# A helical minibinder against an HxlR family regulator

The starting design is a 90-residue minibinder that lays its second helix across an HxlR family transcriptional regulator, with helices 1 and 4 adding contacts at the edges. All structures and binding outcomes here are computed, not measured.

Target: MSLPKKTFLCEKELTISVISGKWKPMILWYLGQQETRRFCELKKMLLPVTQKILTNQLRELEEDLLIHREVYPVYPAKVEYSLTEHGKSIIPILEMMKKWGDNYKQSVVGYEVEIKDPNWEQIAEQS

Starting binder: SIVDEMVKIIEEQVKALKEAKKKGEKDLEDLGDASLDISFQFLIKNEEEFKKKSKSELDKIAKAFEPIAKLFGAEDFDELYDYIDELADN

Predicted complex (target, then binder):
């Protein structure tokens, strides 16, 4: 059986299809900051994301081979997430997106921008 | 059945969470969140099969969650109940 065919206008559309939305770029970014993260850590970092939304976003990222989900066989359950090699390869793209956003918010926006990512200061200090 | 399998998963989570609360576990919120992640993953992964089930069968799942919802408060569990209701309305 051949693989199902998906058609895109361009490669940028393909990229957007796998990482787009409010949550997926942020999930990938947070997973890129340390080797593993527990579900509860991601949920706290992404509030007001709901449980079902986060679970579904993570499932889609796993289906697209960008993250790895580890369920430990011991109760109480422990669930950890990490980037695959594909997921790690997206981080430079997210860095460019962050840089663009940093410049954009300083330039000409018709509103006050507040950034609440709890880890962005750590990354800014490292760059 | 897939409903019975889901109820078994929930009952194991309930037992573990009650033990953790009894011991004064400081990570209780984290354990509840992991329980919900596991539960939503199972429901979403098997959505087509659950849509074939009757409301009374799906109500078994909702009932199995009641002990967990009482332990942690309802807000994220309300979302789970809403999803179960949606499955019944297929």
């Amino acid at each position: 059986m051949s693989l199902p065919k998906k058609t895109f206008l361009c490669e940028k559309e393909l990229t957007i299809s796998v990482i787009s939305g409010k949550w997926k770029p942020m999930i990938l970014w947070y997973l890129g900051q340390q080797e593993t993260r527990r579900f509860c850590e991601l949920k706290k970092m992404l509030l007001p994301v709901t449980q079902k939304i986060l679970t579904n976003q993570l499932r889609e990222l796993e289906e697209d081979l960008l993250i790895h989900r580890e369920v430990y066989p011991v109760y109480p359950a422990k669930v950890e997430y990490s980037l695959t090699e594909h997921g790690k390869s997206i981080i430079p793209i997210l860095e460019m997106m962050k840089k663009w956003g940093d410049n954009y918010k300083q330039s000409v926006v018709g509103y006050e921008v507040e950034i609440k990512d709890p880890n962005w200061e750590q990354i800014a200090e490292q760059s | 059945s897939i409903v019975d399998e889901m109820v078994k998963i929930i009952e194991e989570q309930v037992k573990a969470l009650k033990e953790a609360k009894k011991k004064g576990e400081k990570d209780l919120e984290d354990l509840g969140d992991a329980s919900l992640d596991i539960s939503f993953q199972f429901l979403i992964k098997n959505e087509e099969e659950f849509k074939k089930k009757s409301k009374s069968e799906l109500d078994k799942i909702a009932k199995a969650f009641e002990p967990i919802a009482k332990l942690f408060g309802a807000e994220d569990f309300d979302e789970l109940y809403d999803y179960i209701d949606e499955l019944a309305d297929n």

At the center, binder D37 forms a salt bridge with target R69 and hydrogen-bonds to T55 and Y81. Helix 1 meets the target's Y75 and P76 loop, while helix 4 lies against its T50, Q51 and K52. Each variant is made from, and compared with, the best design so far, called the template.

## Helix 4 and the target's T50 to K52 stretch

Q: Binder E29 grazes target K44, while E79 hydrogen-bonds to target T50 and the backbone of Q51 and K52. What does E29D+E79K do to predicted affinity?

A: It lowers it, and no reliable binding arrangement emerges. Lysine cannot accept hydrogen bonds as glutamate does and may repel target K52, though E29D could also contribute.

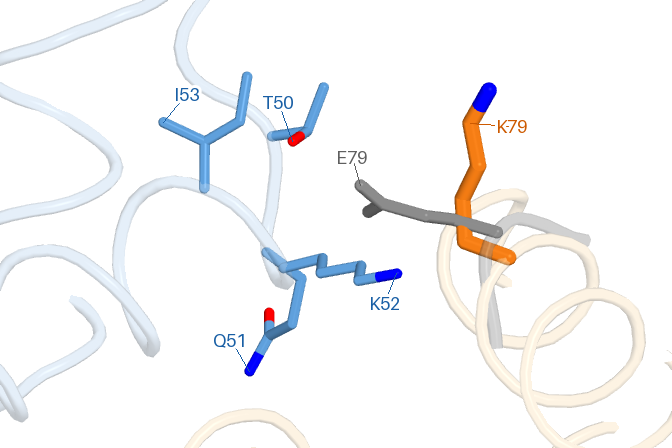
E79K beside target T50, Q51, K52 and I53, with the old side chain gray, the new one orange and target residues blue. Dashes in these pictures mark polar contacts in a single prediction; the text counts only contacts that most of the models share.

Q: Binder A16 rests against target Y75 and P76, and E79 holds the T50 to K52 stretch. After A16L+E79Y, is the binder predicted to attach better?

A: No, less well, and its placement is uncertain. A bulky, neutral tyrosine may be a poor substitute for glutamate here, but the two mutations cannot be separated.

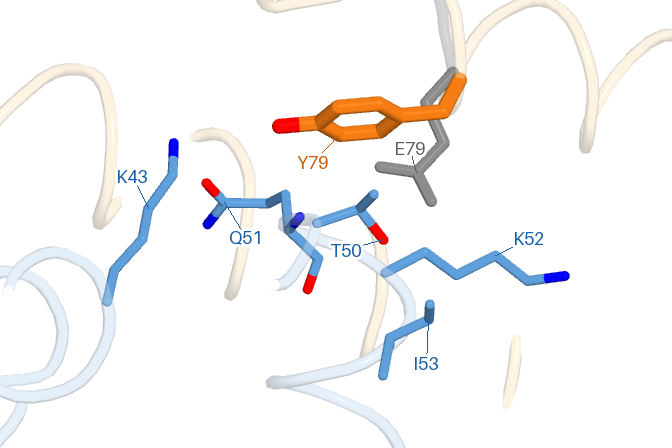
E79Y, laid onto the template's pose, beside target K43, T50, Q51 and K52.

Q: Binder E86 only brushes target K52, whose backbone bonds to binder E79. Would E79K+E86L give a stronger or weaker predicted binder?

A: Weaker, with no dependable pose. Both variants containing E79K lose ground, which suggests that a positive charge is unwelcome beside target K52.

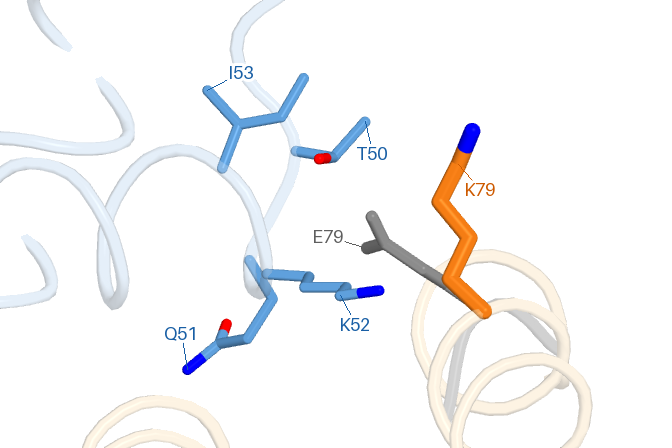
E79K with target T50, Q51, K52 and I53.

Q: Binder Q13 has no steady target contact, while E79 has its hydrogen bonds to the T50 stretch. What does Q13N+E79F do to modelled affinity?

A: Nothing meaningful, so the starting design remains the template. Binder F79 lies against target Q51 and K52, and N13 touches Y75 and bonds to the A77 backbone. Gains at that loop may offset the lost glutamate bonds.

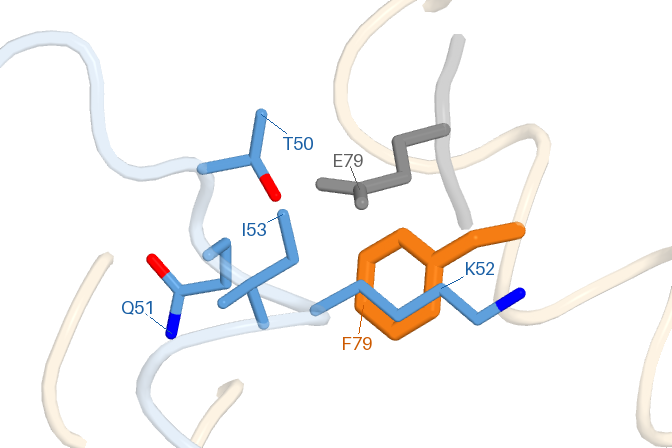
E79F with target T50, Q51, K52 and I53.

## Helix 2 and its flanks

Q: Binder K23 makes no lasting contact, while Q41 touches target T55 and R69 and hydrogen-bonds to Y81. After K23N+Q41E, is attachment predicted to improve?

A: Yes, greatly, and this variant becomes the template. Binder N23 still has no steady partner and E41 keeps only the R69 contact, so the contacts do not explain the gain. Both mutations make the binder more negative, which may suit a site rich in arginine and lysine.

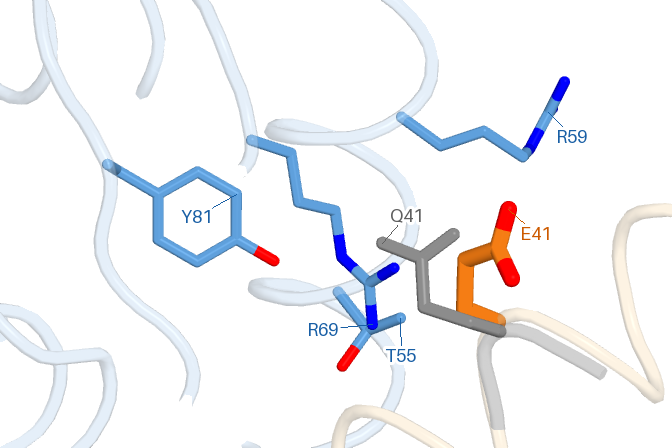
Q41E among target T55, R59, R69 and Y81.

Q: Binder D37 engages target F39, T55, R69 and Y81, and Y83 leans on K52. Would D37E+Y83L make the modelled binding stronger or weaker?

A: Weaker. Binder E37 keeps the bonds to R69 and Y81 but loses the one to T55, and L83 hardly reaches K52. The longer acid may fit less neatly, or the lost aromatic contact may matter.

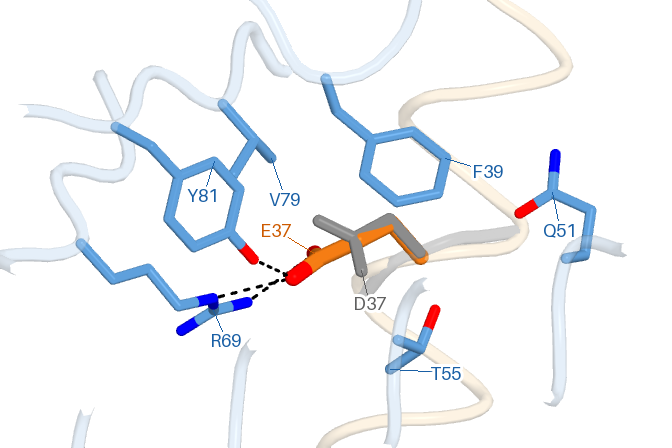
D37E among target F39, T55, R69, V79 and Y81.

Q: Binder I44 sits against target N56 and R59, and E79 still bonds to the T50 stretch. What does I44Q+E79F do to predicted affinity?

A: It lowers it sharply, leaving no trustworthy pose. E79F is tolerated alongside Q13N, so a polar residue at 44 may be the problem. However, the template differs here, and N13 is not present to compensate.

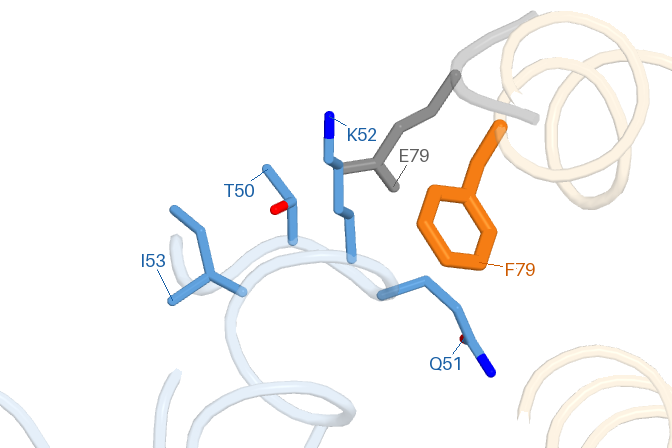
E79F beside target T50, Q51, K52 and I53.

Q: Binder K45 has no steady partner, and E86 skims target K52. After K45L+E86P, is the binder expected to attach better?

A: No, far less well. Binder L45 gains contact with target R59 and P86 has no steady contact, which hardly explains the drop. Proline lacks the backbone hydrogen that helices rely on, so it may disrupt helix 4.

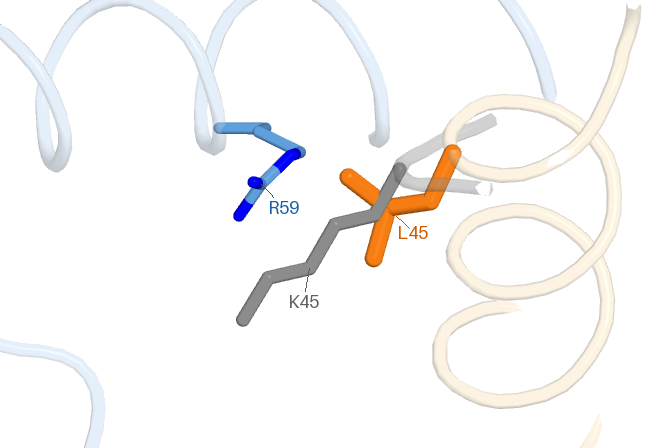
K45L beside target R59.

Q: Binder A16 touches target Y75 and P76, while I44 touches N56 and R59. Would A16L+I44V yield a stronger or weaker predicted binder?

A: Stronger, and both mutations join the template. Binder L16 rests on target Y75, and V44 on T55 and R59. Binder E19, N23 and D27 also gather around Y75, the latter two through hydrogen bonds, although a few contacts elsewhere disappear. A larger side chain at one end and a smaller one at the other may let the binder settle differently.

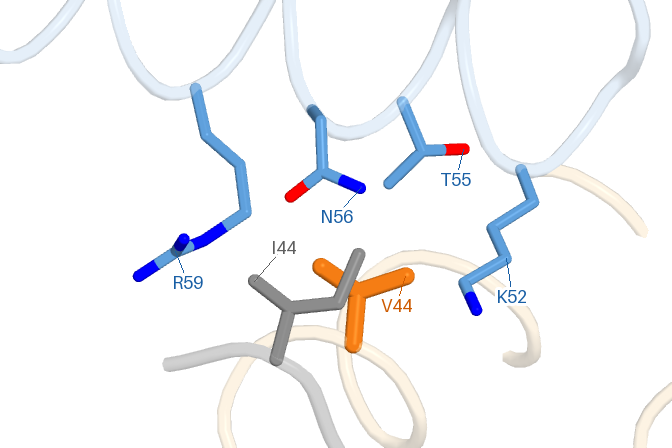
I44V among target K52, T55, N56 and R59.

## The target's strands and R59

Q: Binder D37 pairs with target R69, bonds to Y81 and touches F39 and V79, while I38 also rests on V79. What does D37N+I38R do to computed affinity?

A: It lowers it greatly, and the binder has no well-defined position. Removing an acid and adding a base near target R69 probably trades attraction for repulsion, while also giving up a nonpolar partner for V79.

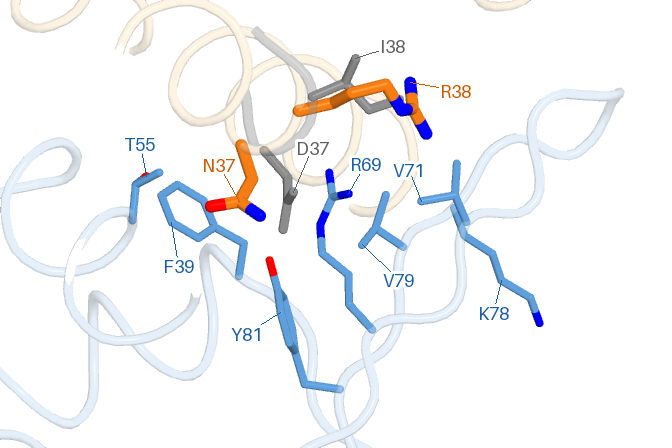
D37N+I38R, laid onto the template's pose, among target F39, R69, V71, V79 and Y81.

Q: Binder E41 now touches target R69 and forms a salt bridge with R59, which binder K45 also contacts. After E41Q+K45T, is attachment predicted to improve?

A: Yes, and this becomes the template. Binder Q41 and T45 both hydrogen-bond to R59, and Q41 also touches T55 and R69. Neutral partners may suit that arginine better than an acid with a lysine beside it. Position 41 is back to glutamine, so the earlier glutamate is not essential in this setting.

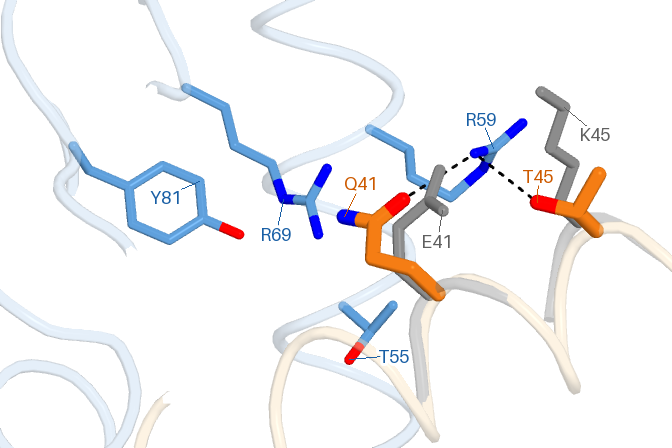
E41Q+K45T with target T55, R59, R69 and Y81.

## Around the target's F39 and V79

Q: Binder K26 lies near the like-charged target R38, while D33 touches R38 and bonds to the backbone of F39 and C40. Would K26D+D33Y strengthen or weaken predicted binding?

A: Weaken it severely, with no reliable pose. An acid at 26 ought to suit R38, so suspicion falls on D33Y, whose large ring probably cannot reproduce aspartate's backbone bonds. Neither mutation is tested alone.

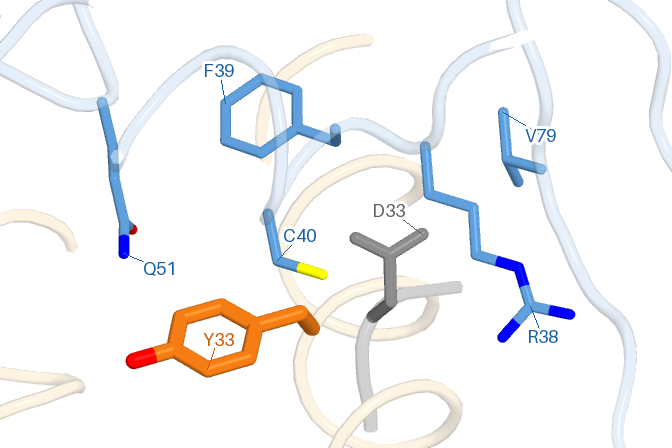
D33Y beside target R38, F39 and C40.

Q: Binder D37 bonds to target R69 and Y81, and T45 to R59. What does D37H+T45Y do to expected affinity?

A: It drops steeply, and the complex is no longer clearly defined. Both rings may crowd places where short polar side chains fit. Every variant that replaces D37 fares worse, suggesting that its charge and length both matter, though each carries a second mutation.

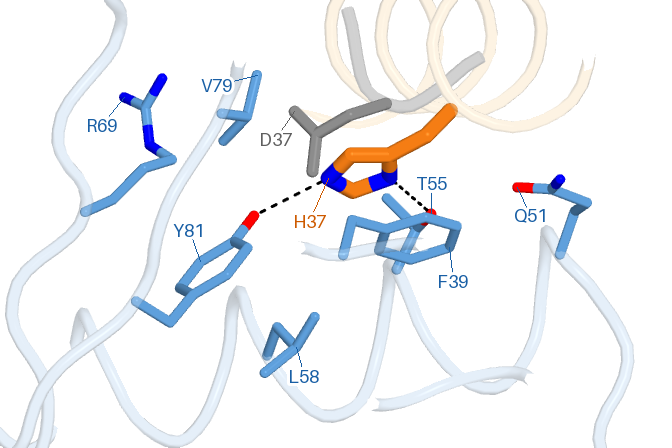
D37H among target F39, T55, R69, V79 and Y81.

Q: Binder L36 contacts target F39, and F40 lies across Q51, K52 and T55. After L36Q+F40N, is the binder predicted to attach better?

A: No, far less well, and it takes a different pose. Binder Q36 bonds to the target's A77 backbone, and N40 to R38 and the P76 backbone. The new hydrogen bonds apparently cannot replace the nonpolar surface that helps seat helix 2.

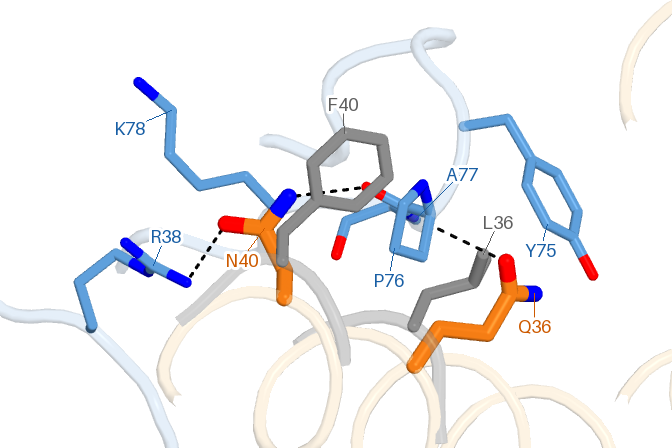
L36Q+F40N, with the old binder laid onto the new pose, beside target R38, P76 and A77.

Q: Binder L31 makes only glancing contact with target A77, and I38 sits against V79. Would L31D+I38Q give a stronger or weaker modelled binder?

A: Much weaker, with no convincing placement. Polar groups are costly to bury without partners, and these target side chains offer none. The mutations might also loosen the binder's own packing.

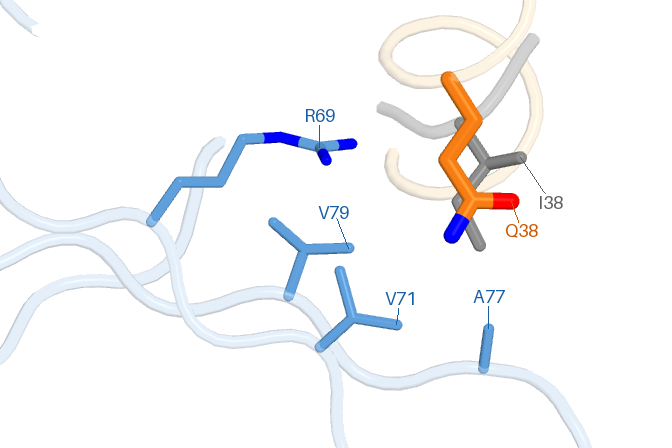
I38Q among target R69, V71, A77 and V79.

Q: Binder I38 meets target V79, and E47 forms a salt bridge with K52. What does I38Y+E47D do to predicted affinity?

A: It lowers it greatly, and the pose is again uncertain. Tyrosine may be too large beside V79, and aspartate too short to reach K52. Together with the arginine and glutamine variants, this points to a compact nonpolar residue at 38, without isolating it.

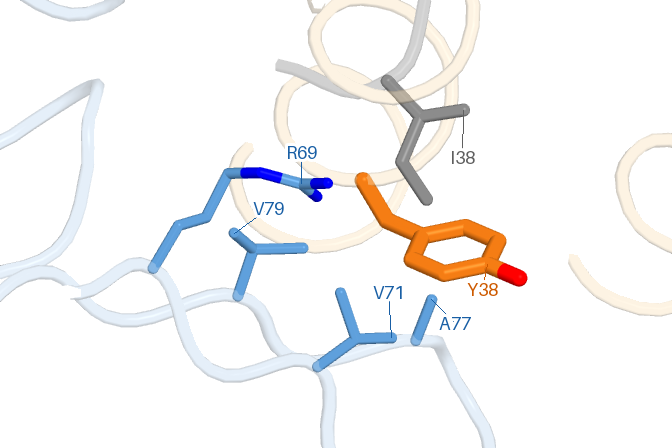
I38Y among target R69, V71, A77 and V79.

Q: Binder D30 forms a salt bridge with target R38 and touches K78, while Y83 lies along K52. After D30Y+Y83E, is attachment expected to improve?

A: No, it is predicted to be far worse. Binder E83 gains a salt bridge with K52, but Y30 gives up the R38 bridge and touches C40, and N23 and D27 lose their bonds to Y75. Those losses probably outweigh the new charge pair.

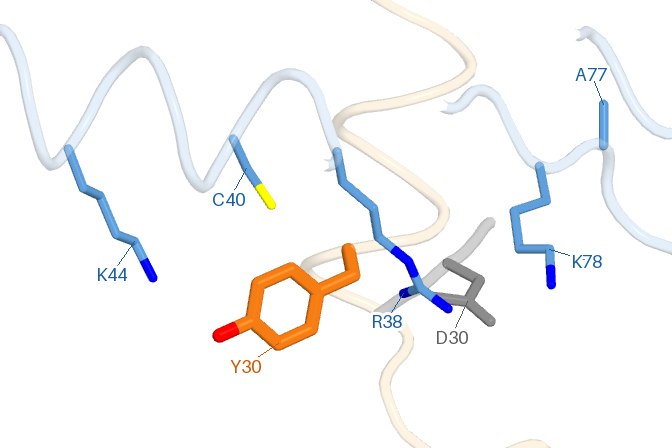
D30Y among target R38, C40, K44 and K78.

## The whole interface

The best design is the template reached with E41Q+K45T. It differs from the start by A16L+K23N+I44V+K45T and is predicted to bind far better, with a confidently modelled interface.

Final binder: SIVDEMVKIIEEQVKLLKEAKKNGEKDLEDLGDASLDISFQFLVTNEEEFKKKSKSELDKIAKAFEPIAKLFGAEDFDELYDYIDELADN

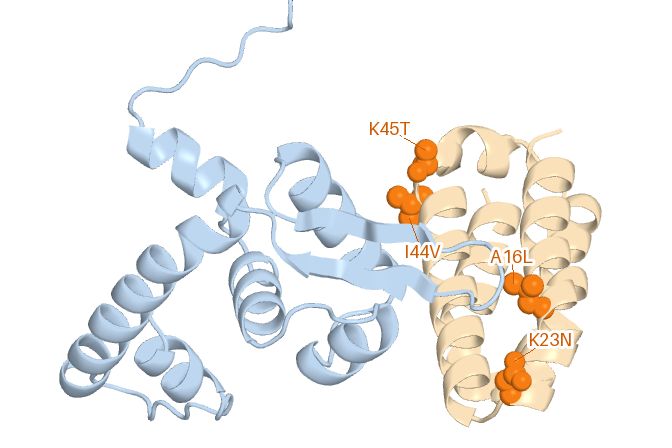
The final complex, with the target pale blue, the binder pale orange and side chains that differ from the start as orange spheres.

The predictions favor a binder whose helix 2 combines short acids with nonpolar patches. Binder D30 pairs with target R38, D33 bonds to the F39 and C40 backbone, and D37 engages R69 and Y81. Around them, binder L36 covers target F39, a compact I38 meets V79, F40 spans Q51 to T55, and V44 rests on T55. Neutral, polar Q41 and T45 suit target R59.

At the edges, the favored design surrounds target Y75 with L16, E19, N23 and D27, keeps the acid E79 beside target K43, T50 and Q51, and meets target K52 with E47 and Y83. Because mutations come in pairs, individual preferences remain inferences. The predictions argue against lysine at binder position 79, proline in helix 4, rings in place of the interface aspartates, a longer or neutral residue at 37, and polar replacements along the nonpolar face of helix 2.